Client: The target is a (2Fe-2S) ferredoxin from Gammaproteobacteria: MPKPVRHVLVCSQNRPLNHPRGACAHHGAAAVAQKFSEVFQARNLWATYLLTQTACIGPCNLGPNIIVYPEGVMYNSVKPEDVEEIIDSHLIGGTPVERLLAPASVW

The starting nanobody is: QVQLVESGGGLVQAGGSLRLSCAASGRTISDYTMAWFRQAPGKEREFVAAVNRYGHPLYADSVKGRFTISRDNAKNTVFLQMNSLKPEDTAVYYCAAALTPLRYGRESSYDYWGQGTQVTVSS

Co-folded model of the target and the binder:
Amino acid sequence: MPKPVRHVLVCSQNRPLNHPRGACAHHGAAAVAQKFSEVFQARNLWATYLLTQTACIGPCNLGPNIIVYPEGVMYNSVKPEDVEEIIDSHLIGGTPVERLLAPASVW
Amino acid sequence: QVQLVESGGGLVQAGGSLRLSCAASGRTISDYTMAWFRQAPGKEREFVAAVNRYGHPLYADSVKGRFTISRDNAKNTVFLQMNSLKPEDTAVYYCAAALTPLRYGRESSYDYWGQGTQVTVSS
């Protein structure tokens, strides 16, 4: 498999309700992950980009959390309606979506 | 179903400026990624600039800092402002559109194409 142009990692960590660390699943991570998968399939992105669901990648209380490589930037509190902008602007266009970036204190 | 018509080409001296327009009809371009490509005689068509539906641009390295792509969705029009023109910029410039391009810099990503407008930069 050739190296993808960009690789998006979507946290799908679940934990019991009211767990002190929270979970991306409690903030709608499943819907975000599903939206990524749907767009990847509909637009045939798998040939060029890679999508991976992960366990905890850090600040689950701020979830849903996403990291995109090779830039290594993190997005927090992502919603399904943000997914296509991340794909079009960052994955394809190479420009991170600034309004969604994790604060410097977090990442 | 999207028709694209370029205008604004012409002859200009090196160091000069030119503004290309691409008028779209048939459908609104608000959901489209819009791009400019160019082709010099004897060369392959090459990417110049693109702007996605969110207004985020991408430029070829050879034009970065000199060219600015913009869109006016209300007028259904895309522009290419070309400053500090060089003889190497001489080409036919094509407007292109796609809803879901896989790569902005690949001509195969675009579904609709204009007929082109000639830009000639004299030394």

Consultant: Every structure and effect discussed here is a computed prediction, with no experimental test behind it.

Client: Numbering each chain sequentially, the first variant changes the binder's P to R at position 57 in CDR2 and L to Y at position 102 in CDR3. P57 grazes target T95, while L102 rests against target L45 and makes a backbone hydrogen bond to Y49. Which direction does binding move?

Consultant: Sharply downward, in the prediction. No reliable bound arrangement emerges, so there are no new contacts to read. Both side chains grow and may crowd the interface, but neither can be singled out.

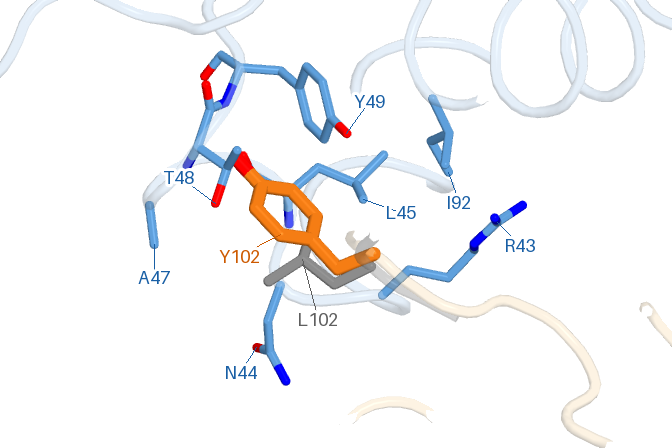
L to Y at position 102 is overlaid on the parent pose, with the old side chain gray, the new one orange, and target residues including L45 and Y49 blue. Each close-up shows one of several predicted models, with close polar atoms joined by dashes; the description keeps to bonds found in a majority of the models.

Client: Take N to H at position 52 with R to V at position 103. N52 hydrogen-bonds to target S89, and R103 lies against target T48. How is the thermodynamic favourability of binding affected?

Consultant: It is predicted to fall steeply, leaving no dependable pose. Histidine may not reproduce asparagine's hydrogen-bond geometry, and valine may be too short to reach target T48. Either could be responsible.

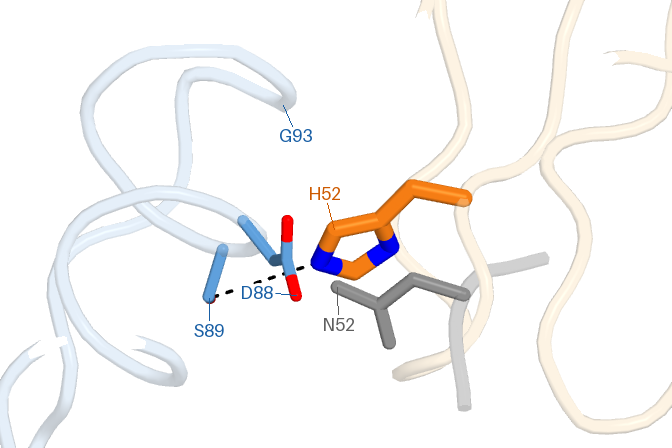
N to H at position 52 is shown with target D88, S89 and G93.

Client: Rate P to D at position 101, where the CDR3 proline only brushes target R43 and I92: helps, hurts, or neutral?

Consultant: It hurts predicted binding badly, and the binder cannot be placed with confidence. Such light contacts hardly explain that. Proline restricts the backbone, so it may hold the loop in shape for its neighbours.

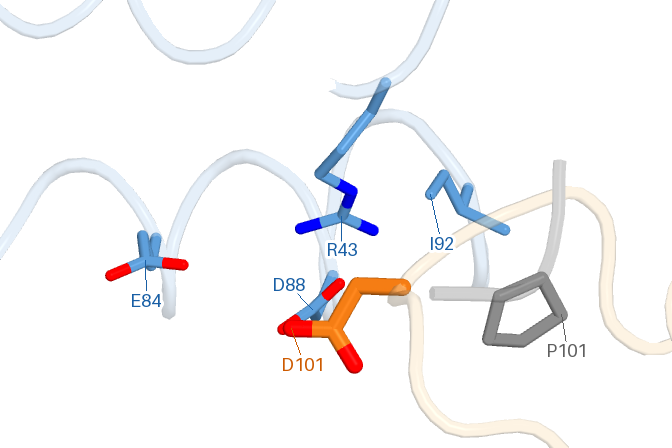
P to D at position 101 is overlaid near target R43, D88 and I92.

Client: H56 in CDR2 sits against target S89 and hydrogen-bonds to it. Give me a call on H to S at position 56: keep, cut, or indifferent?

Consultant: Keep; predicted binding improves, and this becomes the parent sequence. Serine loses the hydrogen bond and only skims target S89 and T95, so the contacts don't explain the gain. Perhaps a smaller residue lets the loop settle more comfortably.

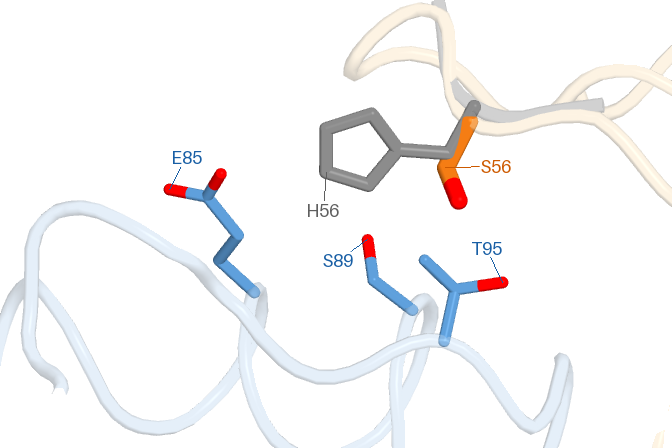
H to S at position 56 is shown with target E85, S89 and T95.

Client: Y104 in CDR3 hydrogen-bonds to the backbone of target D88 and lies across I92 and G93. Would Y to Q at position 104 be worth keeping?

Consultant: No, modelled binding declines greatly, with no credible complex. Glutamine can form hydrogen bonds, but probably cannot replace a rigid ring that covers this helical surface while positioning a hydroxyl.

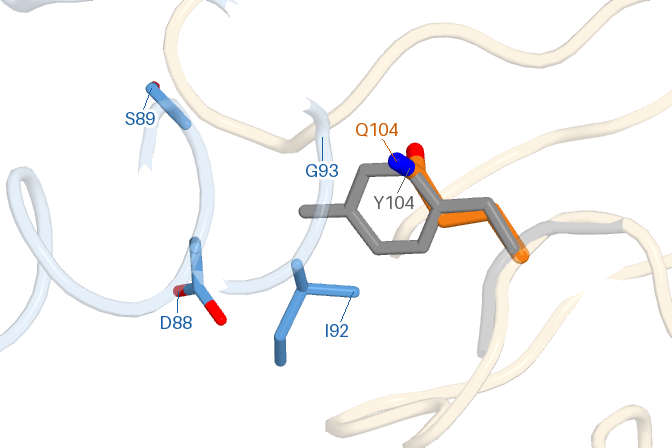
Y to Q at position 104 is overlaid near target D88, I92 and G93.

Client: Next is Y to M at position 54 with Y to I at position 104. Y54 in CDR2 lies along target E84, E85 and D88, hydrogen-bonding to the E85 backbone. Y104 meets target D88, I92 and G93. Which way does binding go?

Consultant: Far downward, by prediction, and the pose is uncertain. Both replacements are hydrophobic, but each removes a ring and a hydroxyl that bonds to the target's backbone. Either loss could matter.

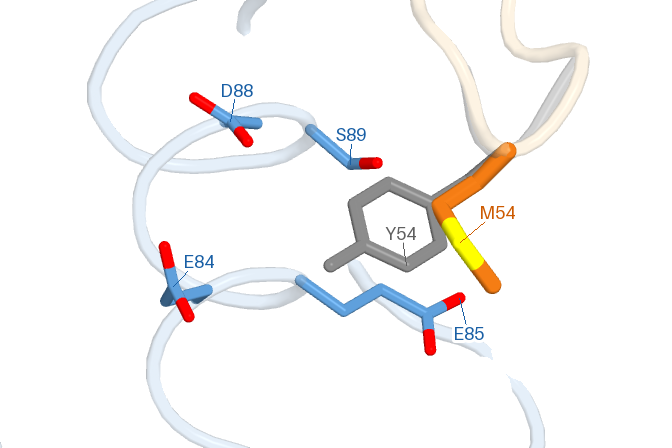
Y to M at position 54 is overlaid near target E84, E85 and D88.

Client: L58 in CDR2 lightly touches target G93, as P101 does target R43 and I92. How does favourability respond to L to Y at position 58 with P to L at position 101?

Consultant: Computed favourability drops a long way, without a trustworthy pose. Losing the proline may again loosen CDR3, although the bulky tyrosine could also interfere.

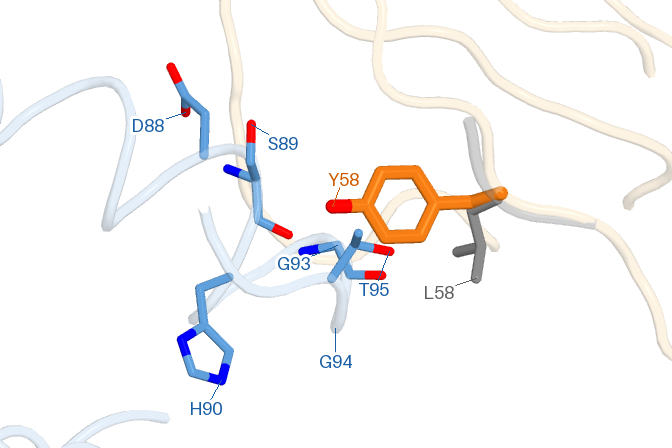
L to Y at position 58 is overlaid near target G93, G94 and T95.

Client: R53 in CDR2 forms salt bridges with target E84 and D88. Does R to P at position 53 help, hurt, or do neither?

Consultant: It is expected to hurt severely, and no convincing complex appears. Proline removes the positive charge facing these acidic helix residues, and may also distort the loop.

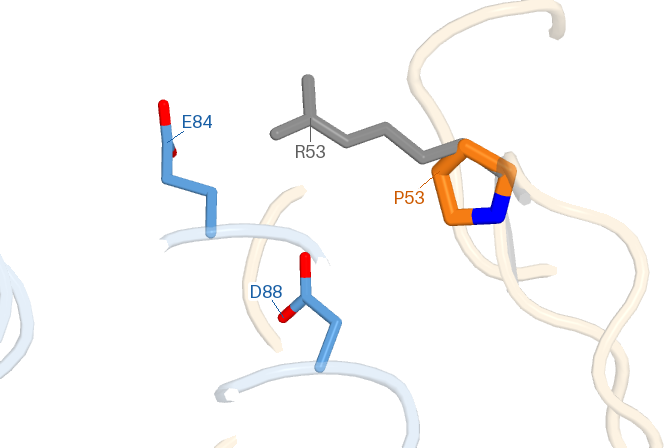
R to P at position 53 is overlaid near target E84 and D88.

Client: What is your call on L to I at position 102 with Y to A at position 110? In this parent sequence, L102 contacts target L45, T48 and Y49, with its backbone bond to Y49. Y110 has no lasting target contact.

Consultant: Cut; predicted binding is much worse, with no settled placement. Isoleucine's branching might fit poorly, or Y110 might support CDR3 from within the binder. This pair cannot separate those explanations.

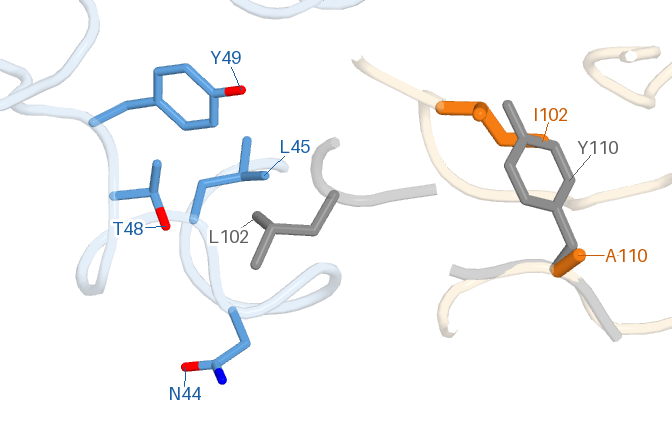
L to I at position 102 and Y to A at position 110 are overlaid with target L45, T48 and Y49.

Client: Would S to H at position 56 with Y to E at position 104 be worth adopting? S56 skims target S89 and T95, while Y104 bonds to target D88 and covers I92 and G93.

Consultant: No, computed binding declines heavily, and the pose is unresolved. This amounts to the starting design, which does have a pose, with glutamate at 104. That points to the glutamate, which removes the ring and probably brings negative charge near target D88.

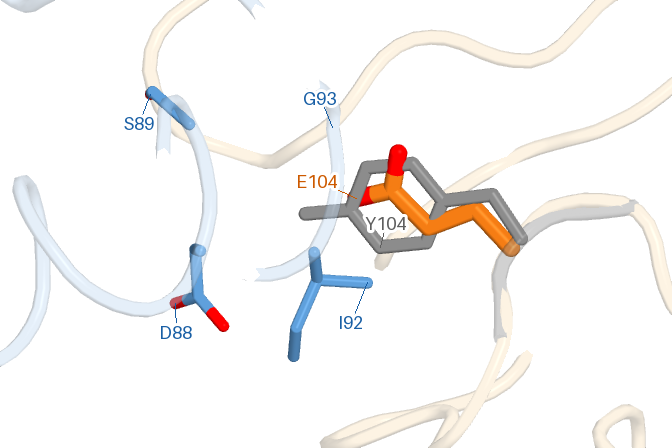
Y to E at position 104 is overlaid near target D88, S89 and I92.

Client: Where does binding move with Y to K at position 54 alone, replacing the ring along target E84, E85 and D88?

Consultant: Steeply downward in the model, with no clear docking position. Lysine might seem a natural partner for acidic residues, but charge apparently cannot substitute for tyrosine's broad packing surface and hydroxyl.

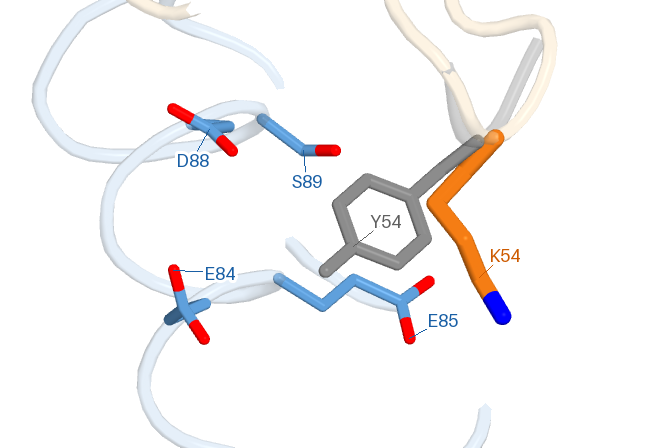
Y to K at position 54 is overlaid near target E84, E85 and D88.

Client: How is favourability affected by R to N at position 53, the arginine paired with target E84 and D88?

Consultant: It is predicted to go down greatly, again without a reliable pose. Asparagine lacks proline's backbone constraint yet also fares badly, suggesting that arginine's charge and reach are what count.

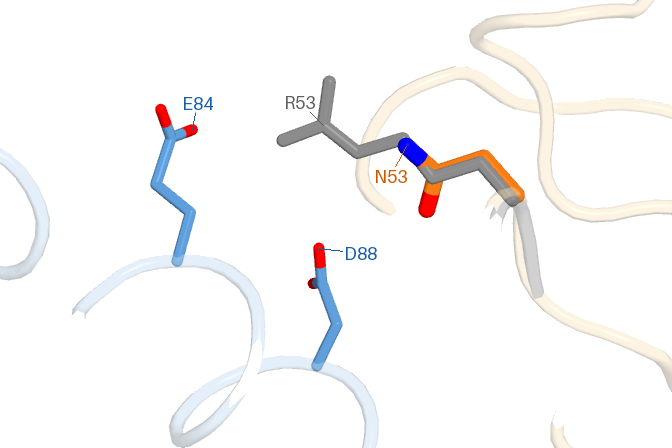
R to N at position 53 is overlaid near target E84 and D88.

Client: Rate T to K at position 100 with L to I at position 102. T100 in CDR3 leans on target R43, and L102 contacts target L45, T48 and Y49.

Consultant: The pair helps predicted binding, and both join S56 in the parent sequence. K100 still leans on target R43 and adds a salt bridge to E84. I102 retains the packing against target L45 and the backbone bond to Y49, while binder P101 gains a backbone hydrogen bond to target R43. The new polar contacts may explain the gain, though neither replacement earns the credit alone. Isoleucine is evidently acceptable here, which casts suspicion on the earlier alanine at 110.

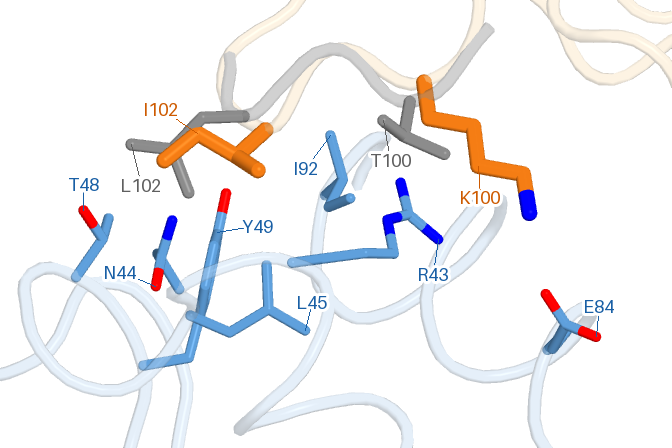
T to K at position 100 and L to I at position 102 are shown with target R43, L45, Y49 and E84.

Client: On this new parent sequence, Y104 still bonds to target D88 and covers I92 and G93. Keep or cut Y to Q at position 104?

Consultant: Cut; modelled binding worsens drastically, and no dependable complex forms. The contacts gained elsewhere in CDR3 apparently cannot make up for this tyrosine.

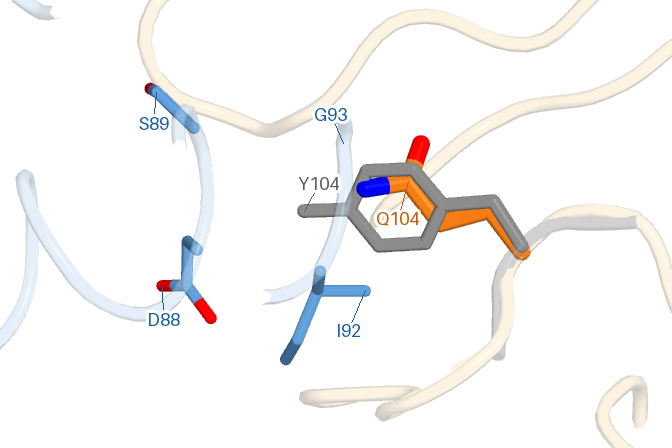
Y to Q at position 104 is overlaid near target D88, S89, I92 and G93.

Client: L58 makes only glancing contact with target G93. If L to S at position 58 were adopted, would it be worth keeping?

Consultant: Yes, predicted binding improves, so S58 enters the parent sequence. Serine hydrogen-bonds to the backbone of target G93. Glycine offers no side chain for leucine to pack against, so a small polar partner for its backbone probably suits it better.

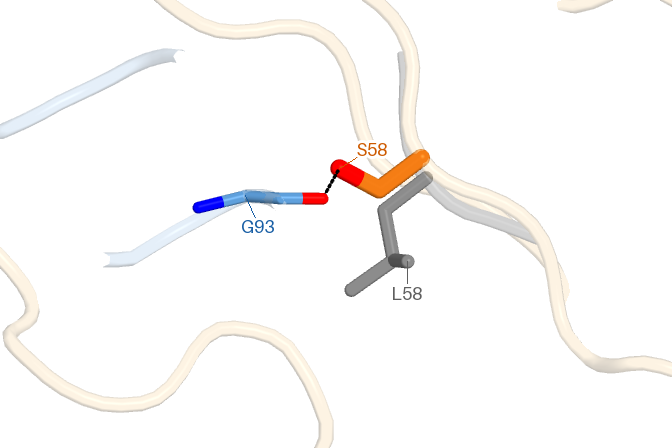
L to S at position 58 is shown with target G93.

Client: S56 now nestles against target S89. Which direction does binding take with S to R at position 56?

Consultant: Strongly downward, as computed, with no well-defined pose. Arginine is probably too large for this spot, which fits serine also outperforming histidine.

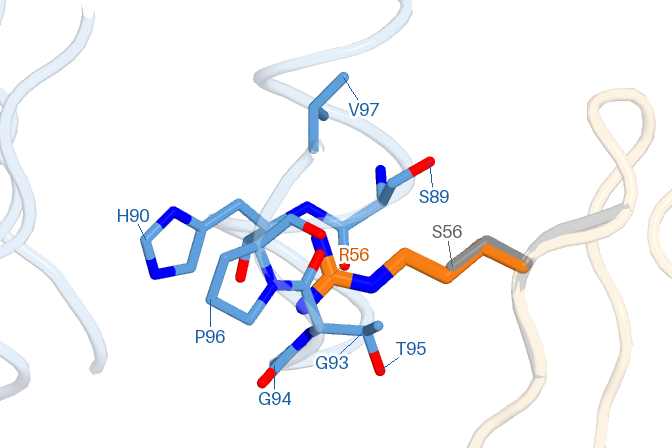
S to R at position 56 is overlaid near target S89, H90 and T95.

Client: I102 touches target L45 and makes its backbone bond to Y49. What happens to favourability with I to W at position 102?

Consultant: It goes down in the prediction. Tryptophan preserves the backbone bond but loses the packing against target L45. Its large, flat ring likely fits this patch less well than a compact aliphatic side chain.

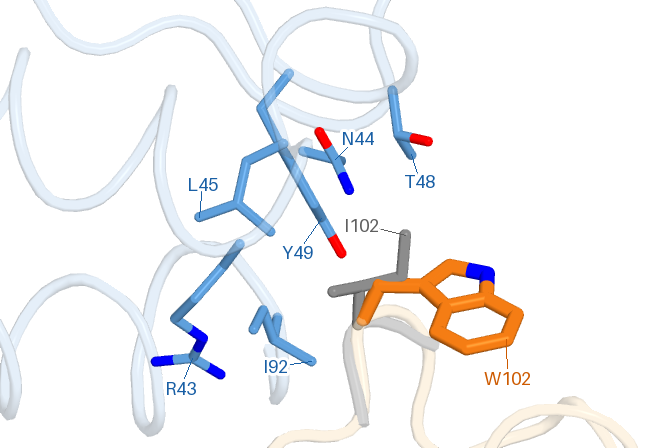
I to W at position 102 is shown with target L45, T48 and Y49.

Client: How would you rate Y to F at position 104, where tyrosine bonds to the backbone of target D88 and covers I92 and G93?

Consultant: It hurts predicted binding greatly. Phenylalanine still covers target I92 and G93, but the hydrogen bond is gone. Since only the hydroxyl is removed, that bond looks crucial, and glutamine's showing suggests that not just any donor can supply it.

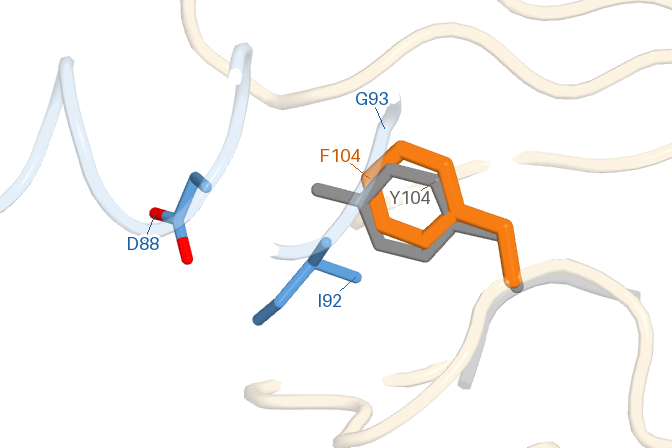
Y to F at position 104 is shown with target D88, I92 and G93.

Client: Which design comes out best overall?

Consultant: The one carrying H to S at position 56, L to S at position 58, T to K at position 100 and L to I at position 102: QVQLVESGGGLVQAGGSLRLSCAASGRTISDYTMAWFRQAPGKEREFVAAVNRYGSPSYADSVKGRFTISRDNAKNTVFLQMNSLKPEDTAVYYCAAALKPIRYGRESSYDYWGQGTQVTVSS

Its predicted binding is far better than the starting design's, though confidence in the modelled interface is only moderate.

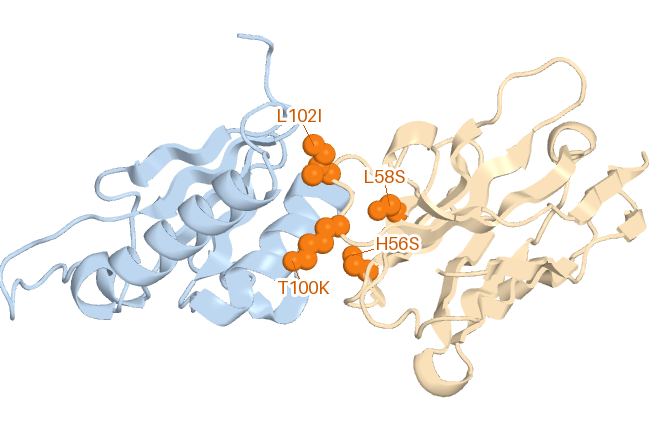
The whole final complex shows the target in pale blue and the binder in pale orange, with side chains that differ from the start as orange spheres.

Client: So what does this target want from a binder?

Consultant: The predictions favour arginine at 53 to pair with target E84 and D88, tyrosine at 54 to lie along that acidic helix, and tyrosine at 104 to cover target I92 and G93 while bonding to the D88 backbone. They prefer small serines at 56 and 58, beside target S89 and G93.

In CDR3 they also favour proline at 101 and an aliphatic residue at 102 against target L45. Lysine at 100 is favoured together with isoleucine at 102, although its salt bridge does not persist in the final model. Binder N52, P57 and R103 contact target S89, T95 and T48 respectively. Retaining them and binder Y110 is prudent, but the evidence comes only from paired replacements.

The predictions argue against bulk at 56, large aromatics at 102, removing the charge at 53 or the proline at 101, trading the ring at 54 for a positive charge, and losing even the hydroxyl at 104.